# Varying a minibinder against Peptidoglycan domain protein

Our target is Peptidoglycan domain protein: MDFDEAFERLIGHEGGFVDHPDDPGDATNWGITERVAREQGYTGQMRDMPRSTAREIYRRAYWQRARADQYDPAIGFQLFDAAVNHSIGTAIRFLQRAVGVADDGAVGPVTLQAIAAMPVPDVLARFNAERLEFYTELSTWPSFGKGWVRRVAGNLRYQAEDA

Our starting binder is: SEEERRRKAAAVERIFDAYLRAGGRVTSSIMRLIVENFDVDENFLVFLRDEMDGNPELFRRFLEDLAE

The predicted pose of the binder on its target:
């Protein structure tokens, strides 16, 4: 799976245009804030942001920074989704815990070797297990847990399709 | 470290105060403060913003989770 397919899966989780008239500069579109859009070089109105612009922002800010293309495509997608939903560092720690290495948030040779040594279906199952357990430990679980679980449930369906 | 823990606790207080001054809204300025102080992506904050707007108890718990 290349980035374009991964983006189409992910963008289904993101909201459309949202405006906050009481706070100029607080608009979002495609899950992207105006601040991030301007940082990435978009100069148009947030309401009018093309999907292709959003796709390139997600490619640069998440896919490339997480180096998602260096893994099996199924692993790359799950890492990309977690990076967008939490942070690149947190997503890497889920992966490190899944393969039983130090969870320092930095991918080095030890982490890469451990991933390569584990069957892809096992990596995916363990990755999503780590992600779910992370949510149960948060004090905000009662408020956000349903939404988080629904997102992981969708990713488990993708995992079954990709593995 | 105790120093890092104190820094994060101070960030929670500053951000929560800014949130209250903004009328209990997670503005783009508030999101910037959060991502500058904690390991969290701005997309995640956008995803959760509607639940946290007007809910200071929930927002405070969220900040405390990030500080842990």
């Amino acid at each position: 799976m290349d980035f374009d397919e991964a983006f189409e899966r992910l963008i289904g989780h993101e909201g459309g245009f949202v405006d906050h008239p009481d706070d100029p500069g607080d608009a979002t579109n495609w899950g992207i804030t105006e601040r991030v859009a301007r940082e990435q070089g978009y100069t148009g109105q947030m309401r009018d942001m093309p999907r292709s612009t959003a796709r390139e922002i997600y490619r640069r800010a998440y896919w490339q920074r997480a180096r998602a293309d260096q893994y099996d495509p199924a692993i790359g997608f799950q890492l990309f989704d977690a990076a967008v939903n939490h942070s690149i560092g947190t997503a890497i720690r889920f992966l490190q815990r899944a393969v039983g290495v130090a969870d320092d948030g930095a991918v080095g040779p030890v982490t890469l070797q451990a991933i390569a040594a584990m069957p892809v279906p096992d990596v995916l199952a363990r990755f999503n297990a780590e992600r779910l357990e992370f949510y149960t430990e948060l004090s905000t679980w009662p408020s956000f847990g349903k939404g988080w679980v629904r997102r992981v449930a969708g990713n488990l369906r993708y995992q079954a399709e990709d593995a | 470290s105790e120093e890092e823990r104190r820094r994060k606790a101070a960030a929670v207080e500053r951000i929560f105060d800014a949130y209250l001054r903004a009328g209990g809204r997670v503005t783009s300025s508030i999101m910037r403060l959060i991502v500058e102080n904690f390991d969290v992506d701005e997309n995640f904050l956008v995803f959760l913003r509607d639940e946290m707007d007007g809910n200071p108890e929930l927002f405070r718990r969220f900040l405390e989770d990030l500080a842990e």

Nothing here comes from a binding experiment; every structure and outcome is computed.

## p.Ser28His/p.Asp39Ile/p.Phe62Val

We begin with the starting binder as our reference. Its Ser28, in helix 2, hydrogen-bonds to target Gly25 and Asp26. Its loop residue Asp39 bonds to target Ser87 and Arg93, and its Phe62, in helix 4, grazes target Thr140 and Phe144.

This mutant is predicted to bind far more loosely. It has no reliable placement, so we can only suspect the lost polar contacts.

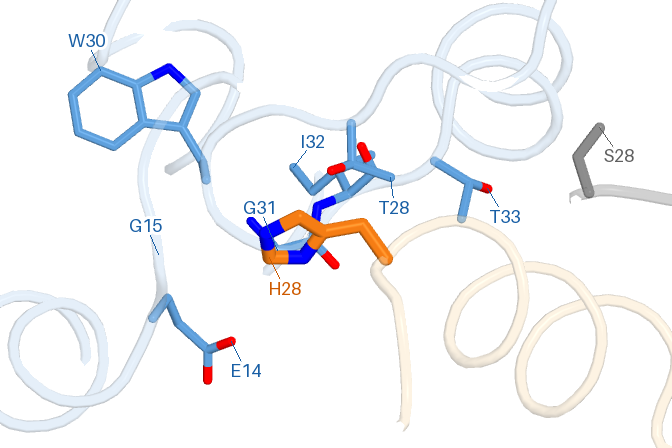
Here p.Ser28His is overlaid on the reference pose near target Thr28 and Trp30, with the old side chain gray, the new orange and target residues blue. The close-ups each come from a single predicted structure, whose polar contacts are dashed; a bond that most other predictions lack is treated as absent in the text.

## p.Asn43Leu/p.Phe44Leu

Now take binder helix 3. Asn43 hydrogen-bonds to target Glu14, Tyr58 and the Gly31 backbone, while Phe44 rests against target Asn85, His86 and Trp148.

With two leucines, the predicted interface is worse. The pose is uncertain, and we cannot separate the mutations.

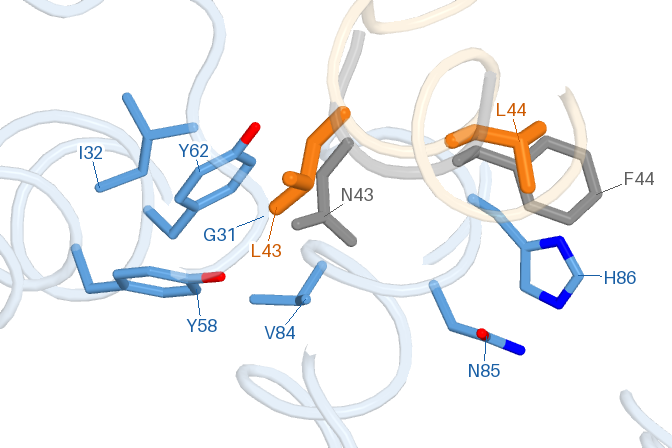
We see p.Asn43Leu/p.Phe44Leu beside target Tyr58, Val84 and His86.

## p.Val26Tyr/p.Thr27Arg/p.Phe44Trp

In a binder loop, Val26 brushes target Asp26 and Thr27 leans on target Asp23. Both change, along with Phe44, the neighbor of target Trp148.

Relative to the reference, we expect a far poorer binder. All three side chains grow, so crowding is possible, but no dependable pose confirms it.

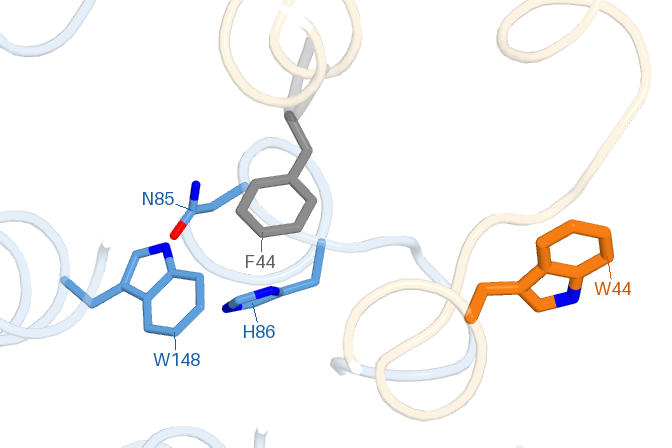
Overlaid on the reference pose, p.Phe44Trp appears with target Asn85, His86 and Trp148.

## p.Leu20Glu/p.Glu42Asp/p.Glu51Val

Binder Leu20, in helix 1, makes no lasting contact. In helix 3, Glu42 hydrogen-bonds to target Thr33 and pairs with target Arg35, and Glu51 lies against target Phe144.

Adding these mutations is predicted to weaken binding. Aspartate may be too short for those partners, though with three changes and an unsettled pose, that is a guess.

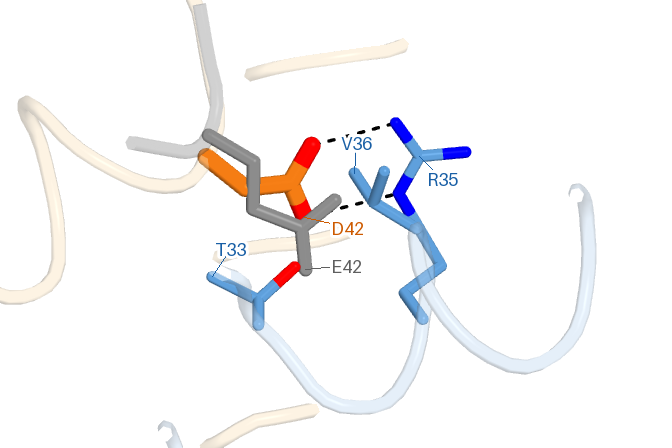
This is p.Glu42Asp with target Thr33, Arg35 and Val36.

## p.Asn43Met

Let us change binder Asn43 alone, remembering its hydrogen bonds to target Glu14, Gly31 and Tyr58.

The computed outcome is a greatly destabilized complex. We cannot place methionine with confidence, but it lacks the amide's donor and acceptor, which suggests those bonds matter.

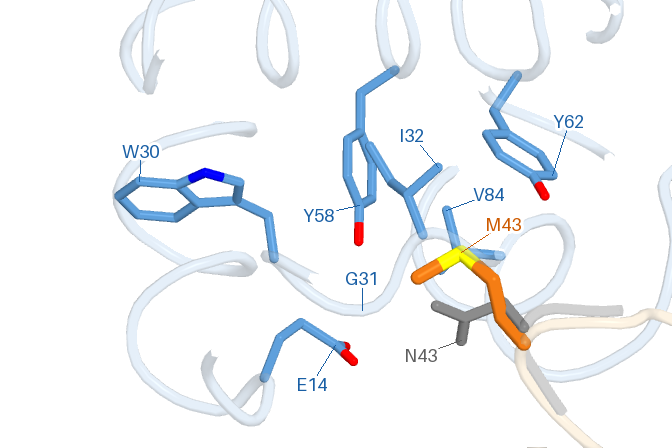
Target Glu14, Gly31 and Tyr58 surround p.Asn43Met.

## p.Val40Ile

Binder Val40 sits in a loop, just skimming target His86 and Ser87.

Once it becomes isoleucine, the modelled interaction is undermined. No trustworthy pose emerges, and such light contacts don't explain the loss.

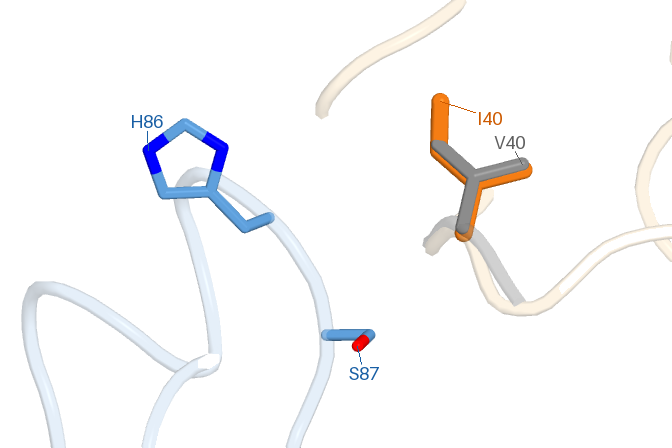
Here is p.Val40Ile beside target His86 and Ser87.

## p.Leu48Met

On binder helix 3, Leu48 rests against target Phe144.

The methionine mutant is predicted to bind more loosely, so our reference is still the start. The new contacts are unclear; perhaps branched leucine fits that ring better than a flexible chain does.

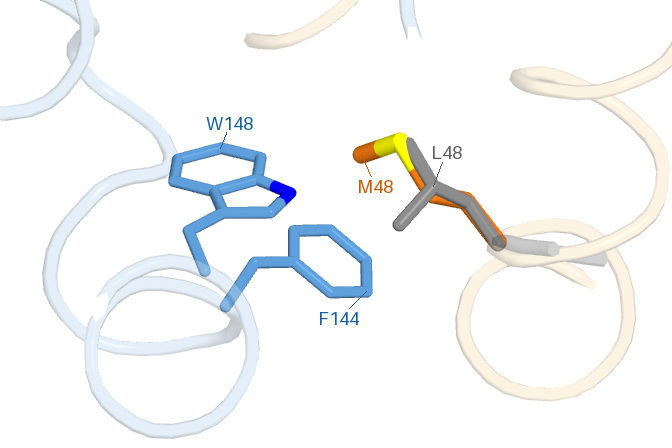
We see p.Leu48Met with target Phe144 and Trp148.

## p.Phe47Gln

Next door, binder Phe47 makes only glancing contact with target His13.

With glutamine, the predicted interface is far better, and this mutant becomes the reference. Gln47 hydrogen-bonds to target Arg151. An amide apparently suits this polar spot better than a scarcely used ring.

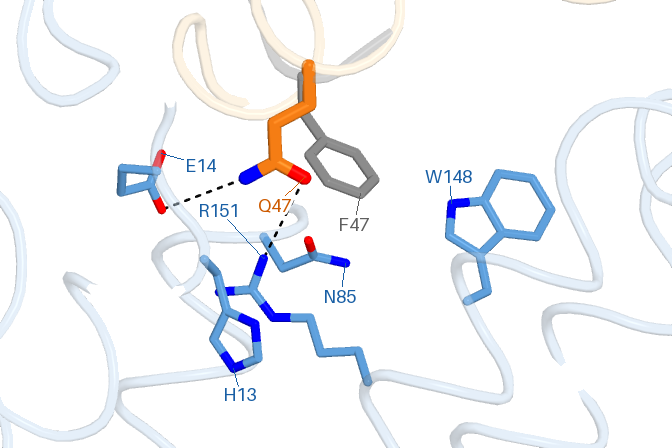
Target His13, Glu14 and Arg151 accompany p.Phe47Gln.

## p.Arg61Lys

In binder helix 4, Arg61 brushes the target loop at Ser139 and Thr140.

Relative to the reference, lysine is expected to give a roughly equivalent binder. It keeps the charge and the same faint contacts, which may be why. We stay with arginine.

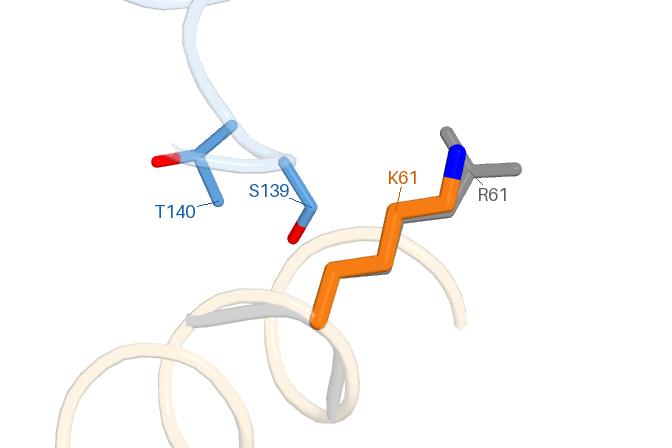
This is p.Arg61Lys near target Ser139 and Thr140.

## p.Asp41Gln

Asp41, in the binder loop before helix 3, lies against target Tyr62 and hydrogen-bonds to it. Its backbone also bonds to that of target His86.

Adding glutamine is predicted to make binding weaker. Gln41 keeps the backbone bond and touches target Tyr62 and Ser87, but loses the tyrosine hydrogen bond. Its extra length may fit poorly here.

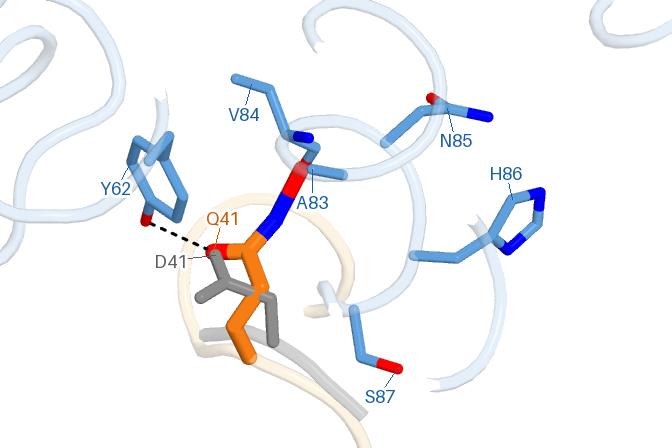
Here p.Asp41Gln appears with target Tyr62, His86 and Ser87.

## p.Asp41Gly/p.Asn43Leu

Now we replace two polar binder residues: Asp41, bonded to target Tyr62, and Asn43, bonded to target Glu14, Gly31 and Tyr58.

The pair destabilizes the modelled complex. Gly41 keeps only the backbone bond, and Leu43 nestles among target Gly31, Tyr58, Tyr62 and Val84 without hydrogen bonds. Elsewhere, binder Arg61 gains a bond to target Ser139, while binder Gln47 loses target Arg151. Packing seems a poor substitute for the polar network.

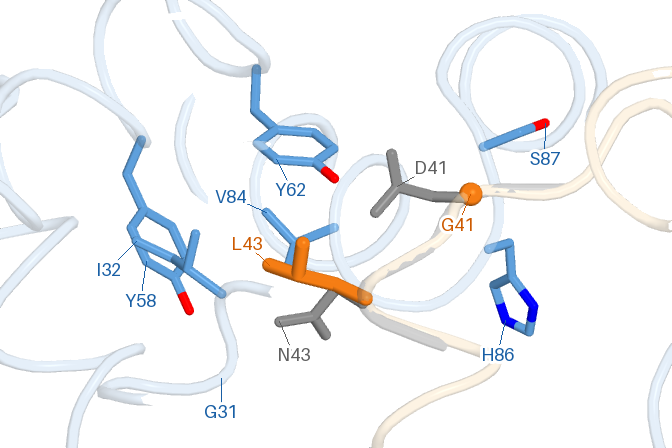
We see p.Asp41Gly/p.Asn43Leu among target Tyr58, Tyr62 and Val84.

## p.Arg61Lys/p.Glu68Arg

Binder Arg61, you recall, only brushes target Ser139 and Thr140. Glu68, the binder's last residue, has no steady partner.

Once both change, the predicted interaction is strengthened, and we have a new reference. Arg68 forms a salt bridge with target Glu137, and the Lys61 backbone bonds to target Ser139. Since lysine alone made little difference, the charge reversal probably supplies the gain, alone or in concert with it.

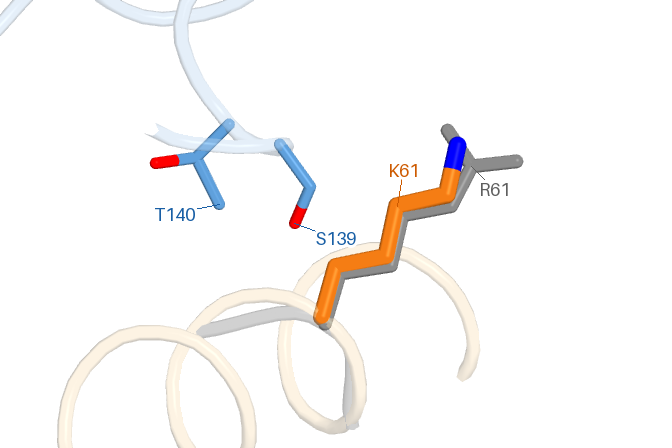
Target Ser139 and Thr140 are drawn beside p.Arg61Lys.

## p.Asp41Glu/p.Gln47Phe/p.Leu48Phe

In this reference, binder Asp41 bonds to target Tyr62, Gln47 bonds to target Glu14 and Arg151, and Leu48 meets target Phe144.

The mutant is expected to bind far more loosely. Glu41 trades its tyrosine bond for a salt bridge to target Arg65, and Phe48 reaches target Trp148 as well as Phe144, but Phe47 makes no hydrogen bonds. Our earlier comparison at position 47 makes that reversal a likely contributor.

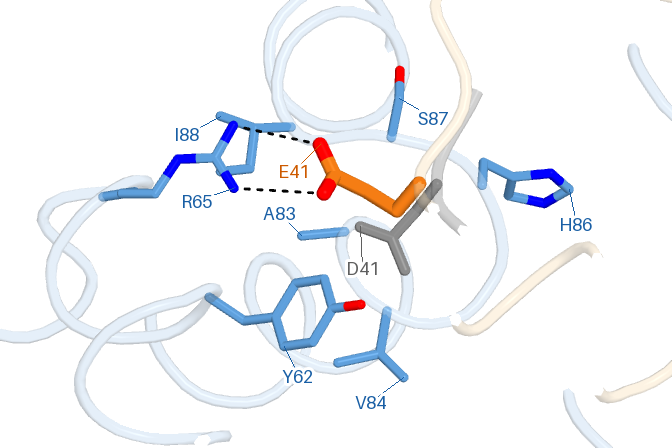
This is p.Asp41Glu with target Tyr62, Arg65 and Ser87.

## p.Asp41Ser/p.Phe44Gln/p.Lys61Asn

Again we change binder Asp41, the partner of target Tyr62. With it go Phe44, against target Asn85, His86 and Trp148, and Lys61, bonded through its backbone to target Ser139.

The computed interface is far better, and all three mutations enter the reference. Ser41 hydrogen-bonds to the target backbone at Val84 and His86. Gln44 bonds to target His86 and the Asn85 backbone, and Asn61 adds packing against target Ser139. Binder Gln47 also gains the backbone of target His13. Satisfying backbone groups plausibly helps, though we cannot credit any one mutation.

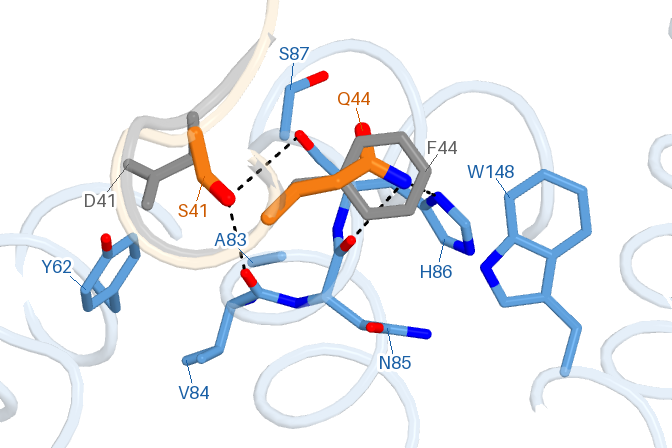
Here p.Asp41Ser/p.Phe44Gln appears with target Val84, Asn85 and His86.

## p.Gln44Arg/p.Arg49Lys/p.Phe62Trp

Binder Gln44 holds target Asn85 and His86. Arg49, also in helix 3, bonds to target His20 and pairs with target Asp23 and Asp26, while Phe62 grazes target Thr140 and Phe144.

Relative to the reference, we predict a far poorer binder. Arg44 touches target Asn85 and Trp148 without hydrogen bonds, Lys49 loses the histidine bond and the bridge to target Asp23, and Trp62 settles against target Thr140. Binder Ser28 and Gln47 each lose a bond too. The thinner polar network may explain the drop.

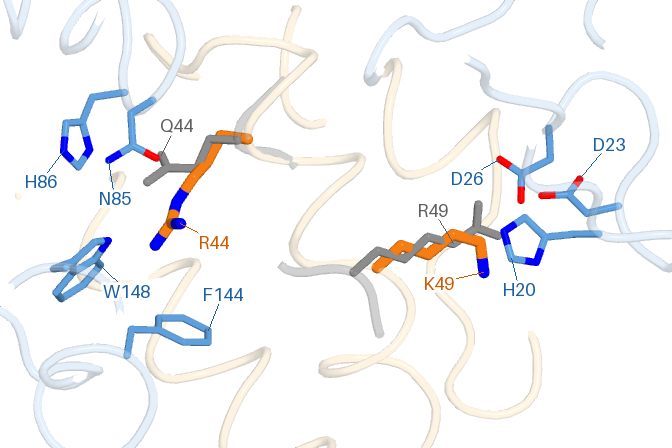
We see p.Gln44Arg/p.Arg49Lys with target His20, Asp23, Asp26 and Asn85.

## p.Asp39Glu

Binder Asp39 hydrogen-bonds to target Ser87 and forms a salt bridge with target Arg93.

Lengthening it should leave predicted binding about the same. Glu39 loses the hydrogen bond but keeps the bridge, hinting that charge matters more. We keep aspartate.

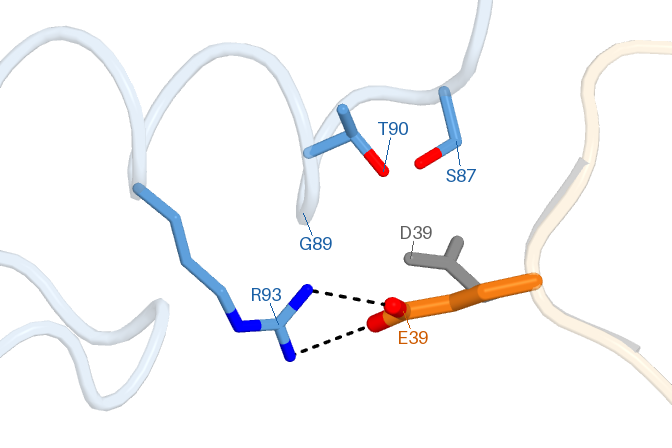
Target Ser87 and Arg93 appear beside p.Asp39Glu.

## What this target wants

Our best design carries p.Asp41Ser/p.Phe44Gln/p.Phe47Gln/p.Arg61Asn/p.Glu68Arg and is predicted to bind far better than the start.

Its sequence is: SEEERRRKAAAVERIFDAYLRAGGRVTSSIMRLIVENFDVSENQLVQLRDEMDGNPELFRNFLEDLAR

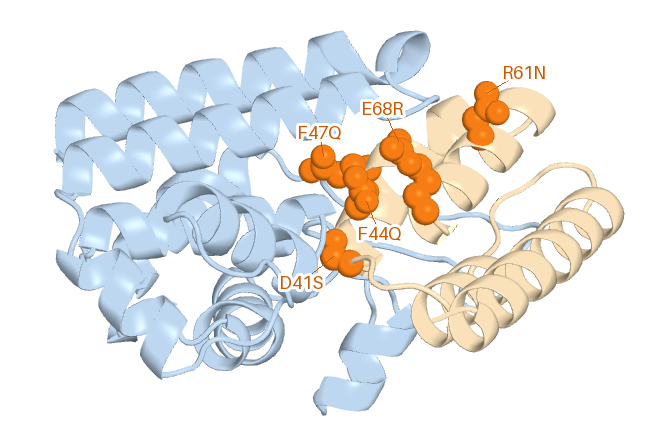
The whole complex shows the target in pale blue, the binder in pale orange and the changed side chains as orange spheres.

The predictions favor hydrogen-bonding side chains in and just before binder helix 3. The clearest cases are the amides Asn43 and Gln47, which both reach target Glu14. Small Ser41 and Gln44, favored as part of a set with Asn61, engage target Val84 through His86.

Around that center, they favor complementary charges: an acid at binder position 39 for target Arg93, Glu42 for target Arg35, Arg49 for target Asp23 and Asp26, and Arg68 near target Glu137, although that pair ends up with packing and a backbone hydrogen bond. Binder Leu48 and Leu58 cover target Phe144, and binder Asp65 bonds to target Ser139 and Thr140; positions 58 and 65 remain untested.

On the binder, the predictions discourage hydrophobic replacements at 43 and 47, longer side chains at 41, and even the modest swaps to isoleucine at 40 or methionine at 48.